# Reading a minibinder's interface with a GLPGLI family protein

The starting design is a 79-residue helical minibinder set against a GLPGLI family protein from Chryseobacterium. All structures and binding changes described here are computed predictions, not experimental observations.

Target sequence: MKNNILLFCFTVFFSFSCHSQIHRFYYELTYKPSTRNKEMKKDLFYLDTLENKSVFIRKEKKEEDSLLAVNINFNSTFSSFGTMNFKVVKDLQSKSIILKDDLLAGVLSYKESIHLQWKLSQEKKALDNIKVQKAEADYGGRHWIAWFAADIPVFDGPYVFMGLPGLIVEIEDSANEYHWRLIGNKKISQSELQTETVMEGEGLVSKEAYIKNKVNFTKDPLPILMQAMSGVTKDTKAMNNMRQQAEALKKYYQDNDNSIER

Starting design: MSVSKLWRMLKLTVIMLVNENGLEGSKEIVKMFAKASKEMTKENLRKALEKMIKYVEERPNKFTKSFLNMFKKVLKMAE

Modelled complex:
Amino acid sequence: MKNNILLFCFTVFFSFSCHSQIHRFYYELTYKPSTRNKEMKKDLFYLDTLENKSVFIRKEKKEEDSLLAVNINFNSTFSSFGTMNFKVVKDLQSKSIILKDDLLAGVLSYKESIHLQWKLSQEKKALDNIKVQKAEADYGGRHWIAWFAADIPVFDGPYVFMGLPGLIVEIEDSANEYHWRLIGNKKISQSELQTETVMEGEGLVSKEAYIKNKVNFTKDPLPILMQAMSGVTKDTKAMNNMRQQAEALKKYYQDNDNSIER
Amino acid sequence: MSVSKLWRMLKLTVIMLVNENGLEGSKEIVKMFAKASKEMTKENLRKALEKMIKYVEERPNKFTKSFLNMFKKVLKMAE
């Protein structure tokens, strides 16, 4: 009965919505940024779904009527350099992703075929009155425990996670270092979303090359930033500003070294 | 110089400006960047730089000559 009620409500909601609507799911991330201390941080992510495609991205703005709301897309590149600036574009039919990461000195992308070996269990519970079932998989050097809702026929989830027979409502690694929880949803029109197909191949590298470039930048940002600004920063004040930014980034990465994938 | 590298230079310059002047003091420049970056063409880059240069030139008490020179250098590289 509970499953039928949830499925019925979901079905009725879709029946009243016009075609061309995107279903936006809100996920709260709770994560441990540092391998060396216990501090946990929270952040908000969107999963925007349309048919067999989705985009997973960190949400920056909540207020459409303020100057801050206009500036939020840029905020992720200034006061919070080294925050999670990646976007995951999913094709649920082919079970592939394109991950795009703004490393400041450049945007790097890689494509990956996702082969999750989900092990379903019979364990069930309710999360916020949503009936969920447990599943587990290994990915990226972590063991993941997911709770999915079979009554929500969106076979998707946070980050790279997909392919369970329902929407992932909660997923956490076994070390309790990364935890996504579904906290809401909304229907939006395609005109409200500017997440279109990005040109494939622009900044596209192997996953191995992406990892190498990210490690090099996070360990020592200054030389890469200086190369990116070649010919612009000969002035002493500009060079001092760049050194301050590079040092702040280096300290940020040293304090935020607990990557999602190992 | 590729268009993507020019946009990266502009983005880095705006970030350095926000570090110097704070987000509130830089909000109009950040808005110009955010609006122009919705379509990262060479033409939109040049138009945004011209607006930023004019805005900064009109407010010498708020912005150092260094940032004006940086915007002008990126514009020259885009010509």

The binder's helix 1 supplies most of the interface. Its Arg8 and Lys11 form salt bridges with target Asp102, while its Met9, Leu12, Ile15 and Met16 lie against a largely nonpolar surface. Helix 4 gathers around target Val232, and helix 2 reaches target Leu67.

Each variant is made from the best design so far, called the parent, and is compared with it.

## Helix 1 and its neighbours

Problem: Binder Leu12 rests on target Leu104 and Met229, binder Lys27 grazes target Leu67 and Asn71, and binder Met70 touches target Val232. What do L12F, K27I and M70Y do together?

Solution: Predicted affinity falls, and the parent stays. No reliable binding arrangement emerges. The aromatic rings may crowd sites that held slimmer chains, but no single mutation can be blamed.

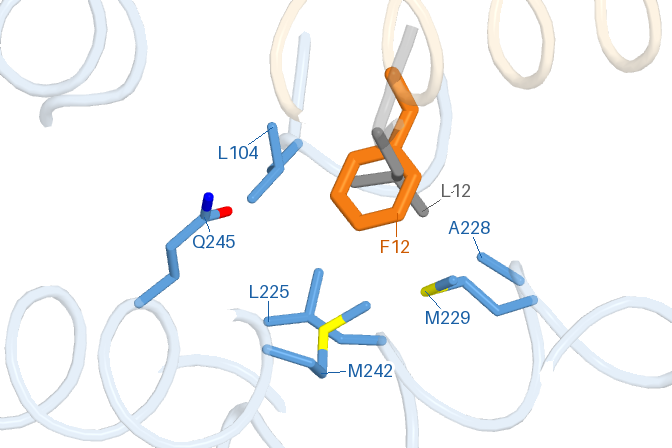
L12F is shown with the old side chain gray, the new one orange and target residues, including Leu104, Leu225 and Met229, blue. These views use one predicted model apiece and draw its polar contacts as dashes; some don't hold up in repeat predictions, and the text doesn't count them.

Problem: Binder Arg8 pairs with target Asp102 and hydrogen-bonds to the backbone of target Leu104. Binder Lys27 sits at the fringe, and binder Lys73 leans on target Val232. How does a variant with R8H, K27W and K73V fare?

Solution: It is set aside, as predicted affinity falls and its placement is uncertain. Histidine is shorter than arginine and usually neutral, so a lost salt bridge is one possible cause.

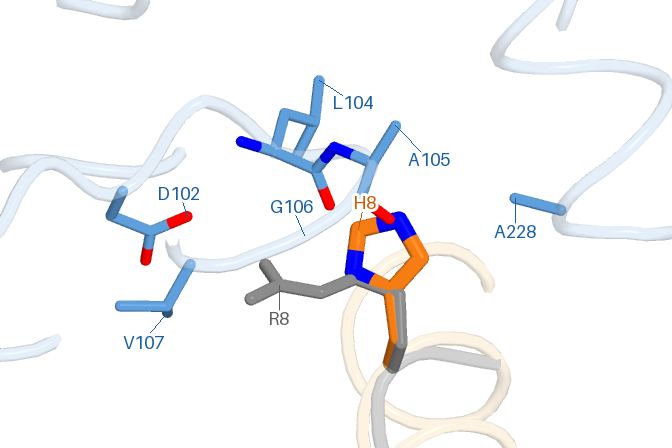
R8H is laid onto the parent's pose beside target Asp102, Leu104, Ala105 and Gly106.

Problem: L12V alone shortens the binder side chain lying on target Leu104 and Met229. Which way does the prediction move?

Solution: Predicted affinity falls, with no dependable model of the complex, so binder Leu12 stays. Valine probably reaches less far into this patch, and it is also less suited to a helix.

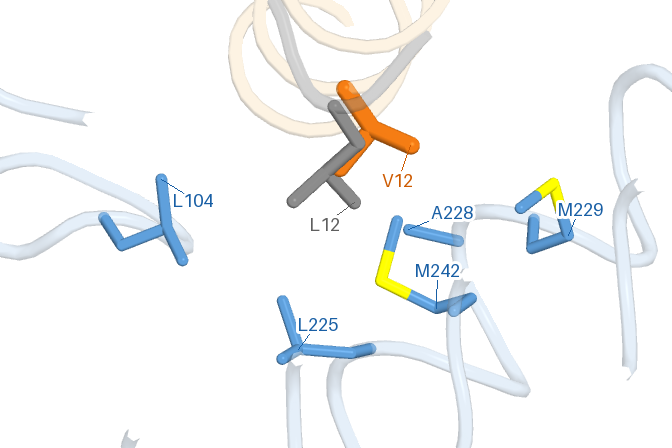
L12V appears among target Leu104, Leu225 and Met229.

Problem: Binder Met16 contacts target Ala238, Asn241 and Met242. What follows from M16Q?

Solution: The result is a fall in predicted affinity, and the methionine is retained. The new contacts cannot be read reliably. Glutamine has a similar length, but its amide may be costly to bury beside alanine and methionine.

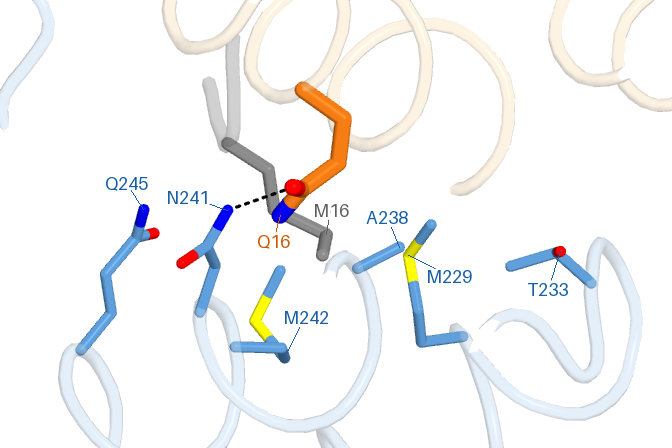
M16Q is drawn with target Ala238, Asn241 and Met242.

## The end of helix 1 and the flanking helices

Problem: Binder Ile15 meets target Phe74, Phe78 and Phe81. Binder Asn19 hydrogen-bonds to target Gln244 and Gln245, and binder Lys73 touches target Val232. What comes of I15M, N19E and K73N?

Solution: Predicted affinity rises, and this variant becomes the parent. Binder Met15 spreads over target Phe74, Ser76, Thr77, Phe78 and Leu104. Binder Glu19 hydrogen-bonds to target Thr77 and the backbone of target Phe78, while binder Asn73 bonds to the backbone of target Val232.

A flexible chain and new backbone hydrogen bonds plausibly suit these target loops, although their contributions cannot be separated. The gain comes despite binder Lys11 now lying near the like charge of target Lys61.

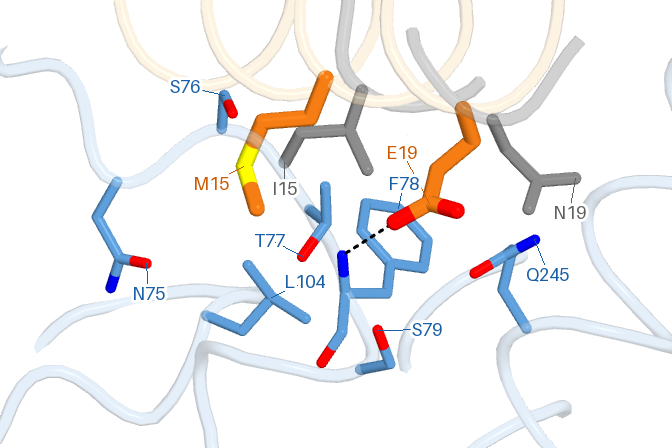
I15M and N19E are shown with target Ser76, Thr77, Phe78, Leu104 and Gln245.

Problem: Binder Lys11 lies on target Phe74, close to target Lys61. Binder Thr13 skims target Met229 and Val232, and binder Met40, in a loop, meets target Thr197 and Val198. What happens with K11H, T13N and M40S?

Solution: Predicted affinity falls sharply, no trustworthy complex emerges, and the parent stands. Any relief of charge repulsion may be outweighed by lost packing from the long lysine and methionine chains.

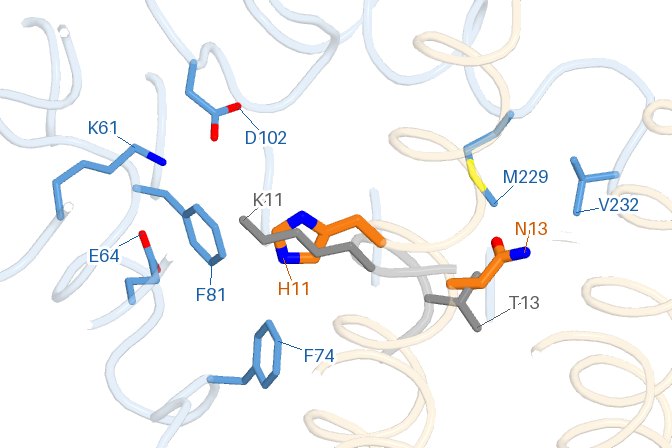
K11H and T13N appear with target Lys61, Phe74, Asp102, Met229 and Val232.

Problem: On helix 4, binder Met77 lies against target Gly231 and Val232. What is the effect of M77Y?

Solution: This one mutation brings a steep fall in predicted affinity and is dropped. The binder's position becomes uncertain. Perhaps a rigid ring cannot follow the target loop as methionine does.

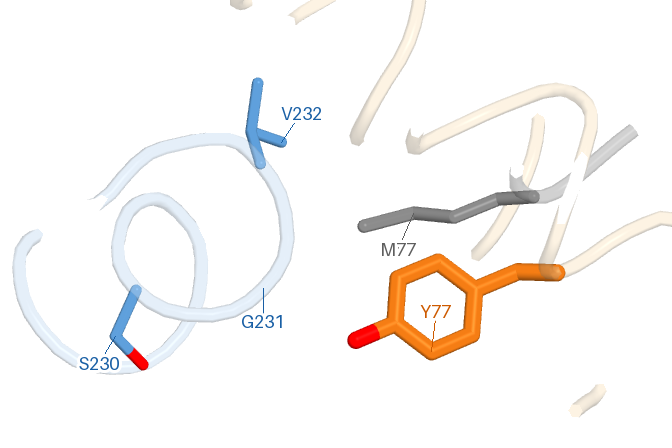
M77Y is seen beside target Ser230, Gly231 and Val232.

Problem: Binder Val14 touches target Phe74, binder Glu19 bonds to target Thr77 and Phe78, and binder Lys31 on helix 2 now has no lasting target partner. Where do V14I, E19N and K31Y lead?

Solution: Predicted affinity rises greatly, and all three pass into the new parent. Binder Ile14 keeps the contact with target Phe74, the restored binder Asn19 hydrogen-bonds to target Asn241, and binder Tyr31 reaches target Val70. Binder Met70 also picks up target Ala238. Fuller nonpolar packing is a likely contributor, though this variant cannot apportion the credit.

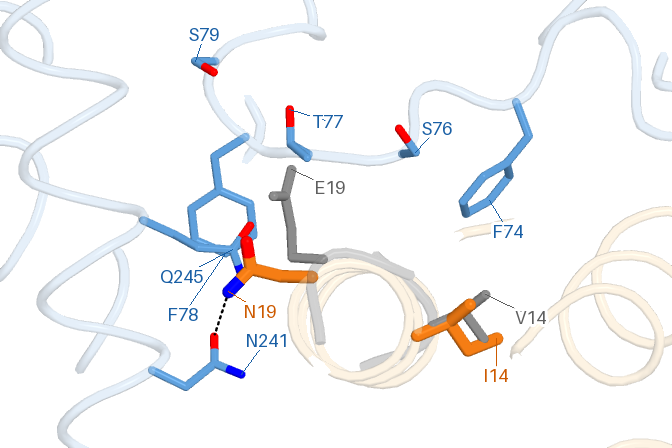
E19N and V14I are drawn with target Phe74, Thr77, Phe78, Asn241 and Gln245.

Problem: Binder Ile14 and Tyr31 rest on target Phe74 and Val70 respectively, and binder Asn73 bonds to the backbone of target Val232. What about I14M, Y31I and N73W?

Solution: A large fall in predicted affinity leaves the parent in place. With no credible structure, the cause stays open. Tryptophan is much bulkier than asparagine and may forfeit the backbone bond, while the other mutations could disturb packing.

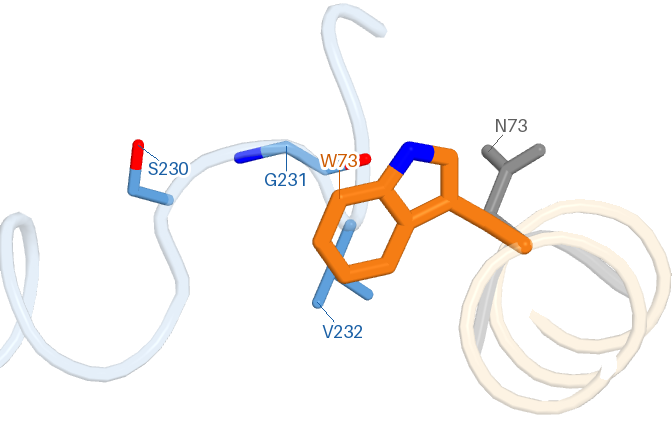
N73W is overlaid on the parent's pose near target Ser230, Gly231 and Val232.

## Charged side chains on helix 1

Problem: Binder Glu20 only brushes target Asn241. What does reversing its charge with E20R do?

Solution: Predicted affinity rises, and binder Arg20 is carried forward. The arginine has no persistent target partner. Meanwhile, binder Met16 and Tyr31 lose touch with target Asn241 and Val70 respectively, and binder Ser66 loses its hydrogen bond to target Asp235. These contacts do not explain the gain.

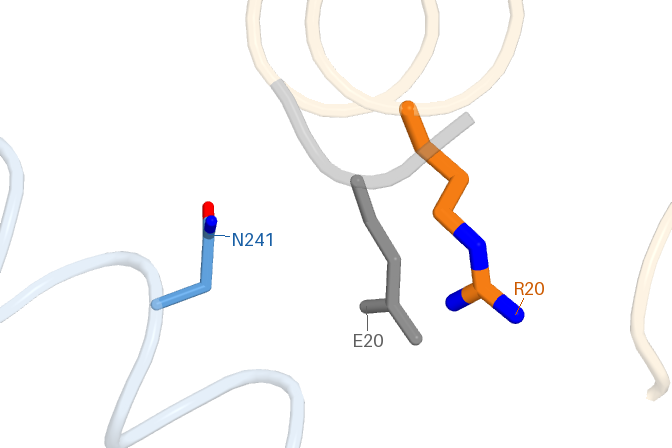
E20R is shown with target Asn241.

Problem: Binder Lys5 touches target Glu202, binder Arg8 pairs with target Asp102, and binder Phe33 on helix 2 meets target Phe74. How do K5E, R8T and F33Y play out?

Solution: Predicted affinity falls a long way, and the variant, which has no reliable pose, is discarded. Placing an acid beside target Glu202 and removing the arginine salt bridge could both hurt, as could burying tyrosine's hydroxyl.

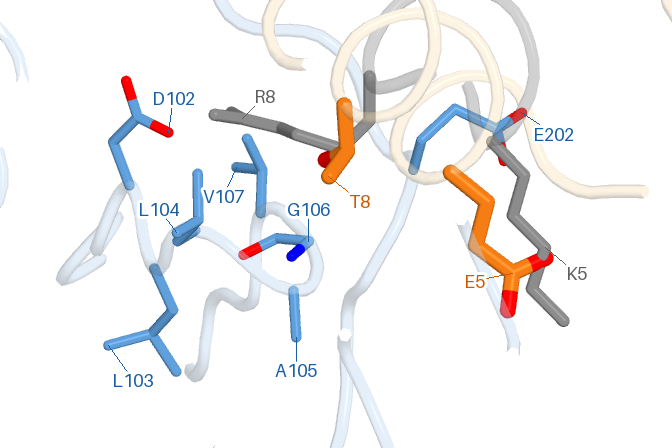
R8T and K5E appear with target Asp102, Leu104 and Glu202.

## The nonpolar contacts of helices 1 and 4

Problem: Binder Ile14 sits against target Phe74. What happens when I14V alone trims it by one carbon?

Solution: Predicted affinity falls heavily, so isoleucine stays. Binder Val14 holds no stable contact and the pose shifts. Some contacts form elsewhere, but binder Leu12 loses target Phe78 and Leu225. In this parent, the extra carbon seems to help seat the whole helix, which suggests that V14I contributed to the earlier gain.

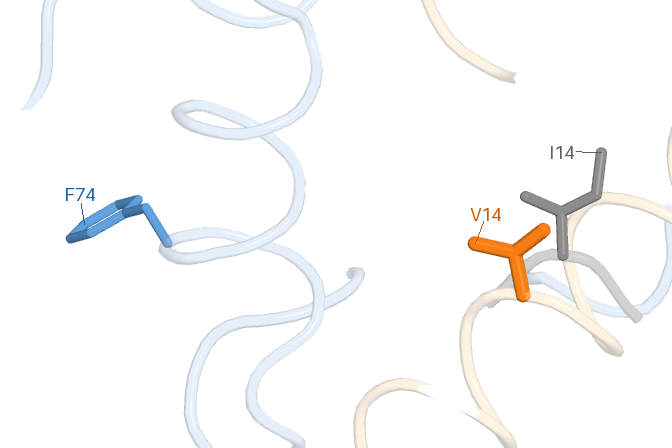
I14V is drawn beside target Phe74.

Problem: Binder Met70 lies along target Val232 and Thr233. How does M70F compare?

Solution: The parent is kept, because predicted affinity falls steeply. The model cannot place this variant with confidence. Both side chains are hydrophobic, so shape or flexibility probably makes the difference.

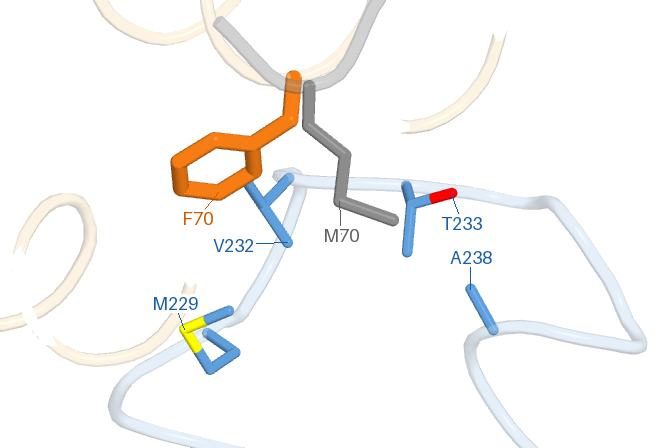
M70F is laid onto the parent's pose among target Met229, Val232, Thr233 and Ala238.

Problem: Binder Met16 now nestles against target Phe78, Ala238 and Met242. What does M16F bring?

Solution: There is a large fall in predicted affinity, with no dependable pose, and the mutation is left behind. Taken with M16Q, this suggests that the site favors a chain that is both nonpolar and pliable.

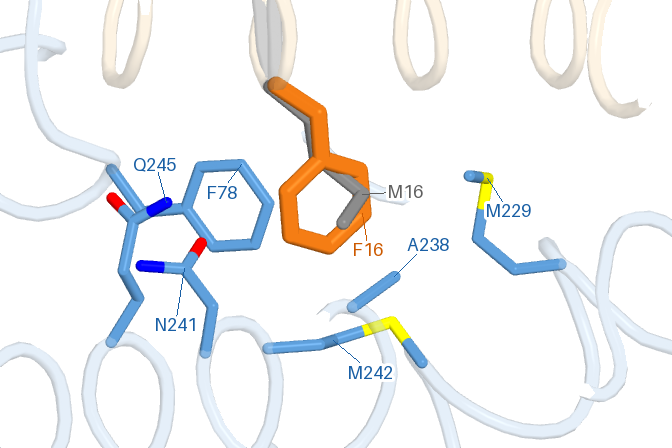
M16F is overlaid on the parent's pose with target Phe78, Ala238 and Met242.

Problem: Binder Leu12 contacts target Phe78, Leu104, Leu225 and Met229. L12I keeps its size but moves the branch point. What results?

Solution: Predicted affinity falls, and leucine remains. Binder Ile12 loses target Phe78 while keeping the other partners, and the pose shifts, rearranging neighbouring contacts. Since valine also fares worse, as does the variant containing phenylalanine, leucine's particular shape appears to matter.

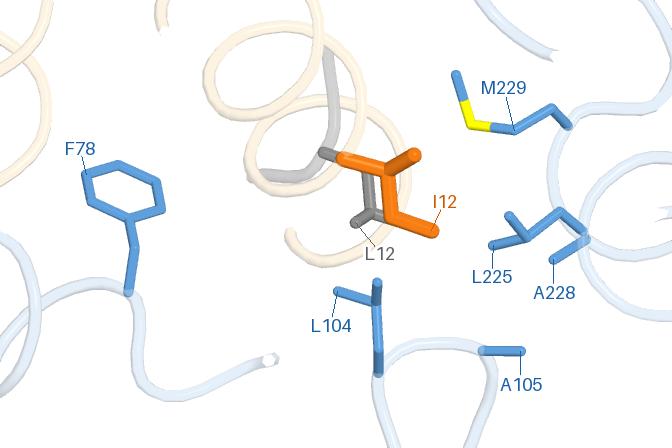
L12I is shown among target Phe78, Leu104, Leu225 and Met229.

## The interface as a whole

The best design is the parent established by E20R. It differs from the start by V14I, I15M, E20R, K31Y and K73N, and its predicted affinity is far higher, with a confidently modelled interface.

Final design: MSVSKLWRMLKLTIMMLVNRNGLEGSKEIVYMFAKASKEMTKENLRKALEKMIKYVEERPNKFTKSFLNMFKNVLKMAE

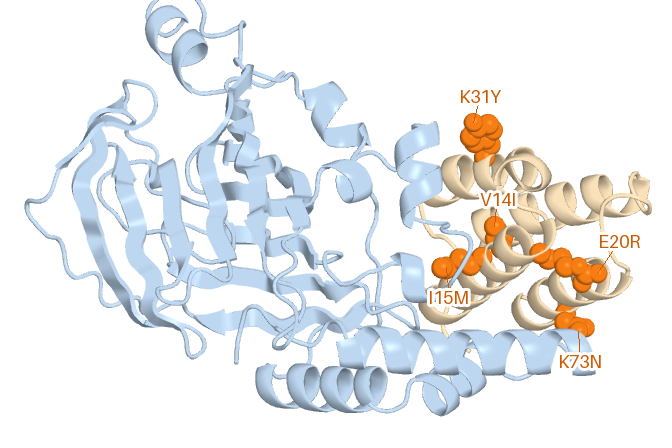
The final complex shows the target in pale blue, the binder in pale orange and the side chains that differ from the start as orange spheres.

The predictions favor a closely fitted nonpolar face on binder helix 1: leucine at 12, isoleucine at 14 against target Phe74, and flexible methionine at 16. On helix 4, they favor methionines at 70 and 77 along the loop around target Val232. Arginine is preferred to glutamate at binder position 20, for no evident structural reason.

Other preferences rest on combined mutations and are less certain. They include binder Arg8 and Lys11 facing target Asp102, binder Lys5 near target Glu202, binder Met15 and Tyr31 for packing, and binder Asn19 and Asn73 for hydrogen bonds.

The predictions disfavor aromatic rings at binder positions 16, 70 and 77, glutamine at 16, valine or isoleucine at 12, and valine at 14. Against this target, a hydrophobic side chain seems to need a matching reach and shape as well.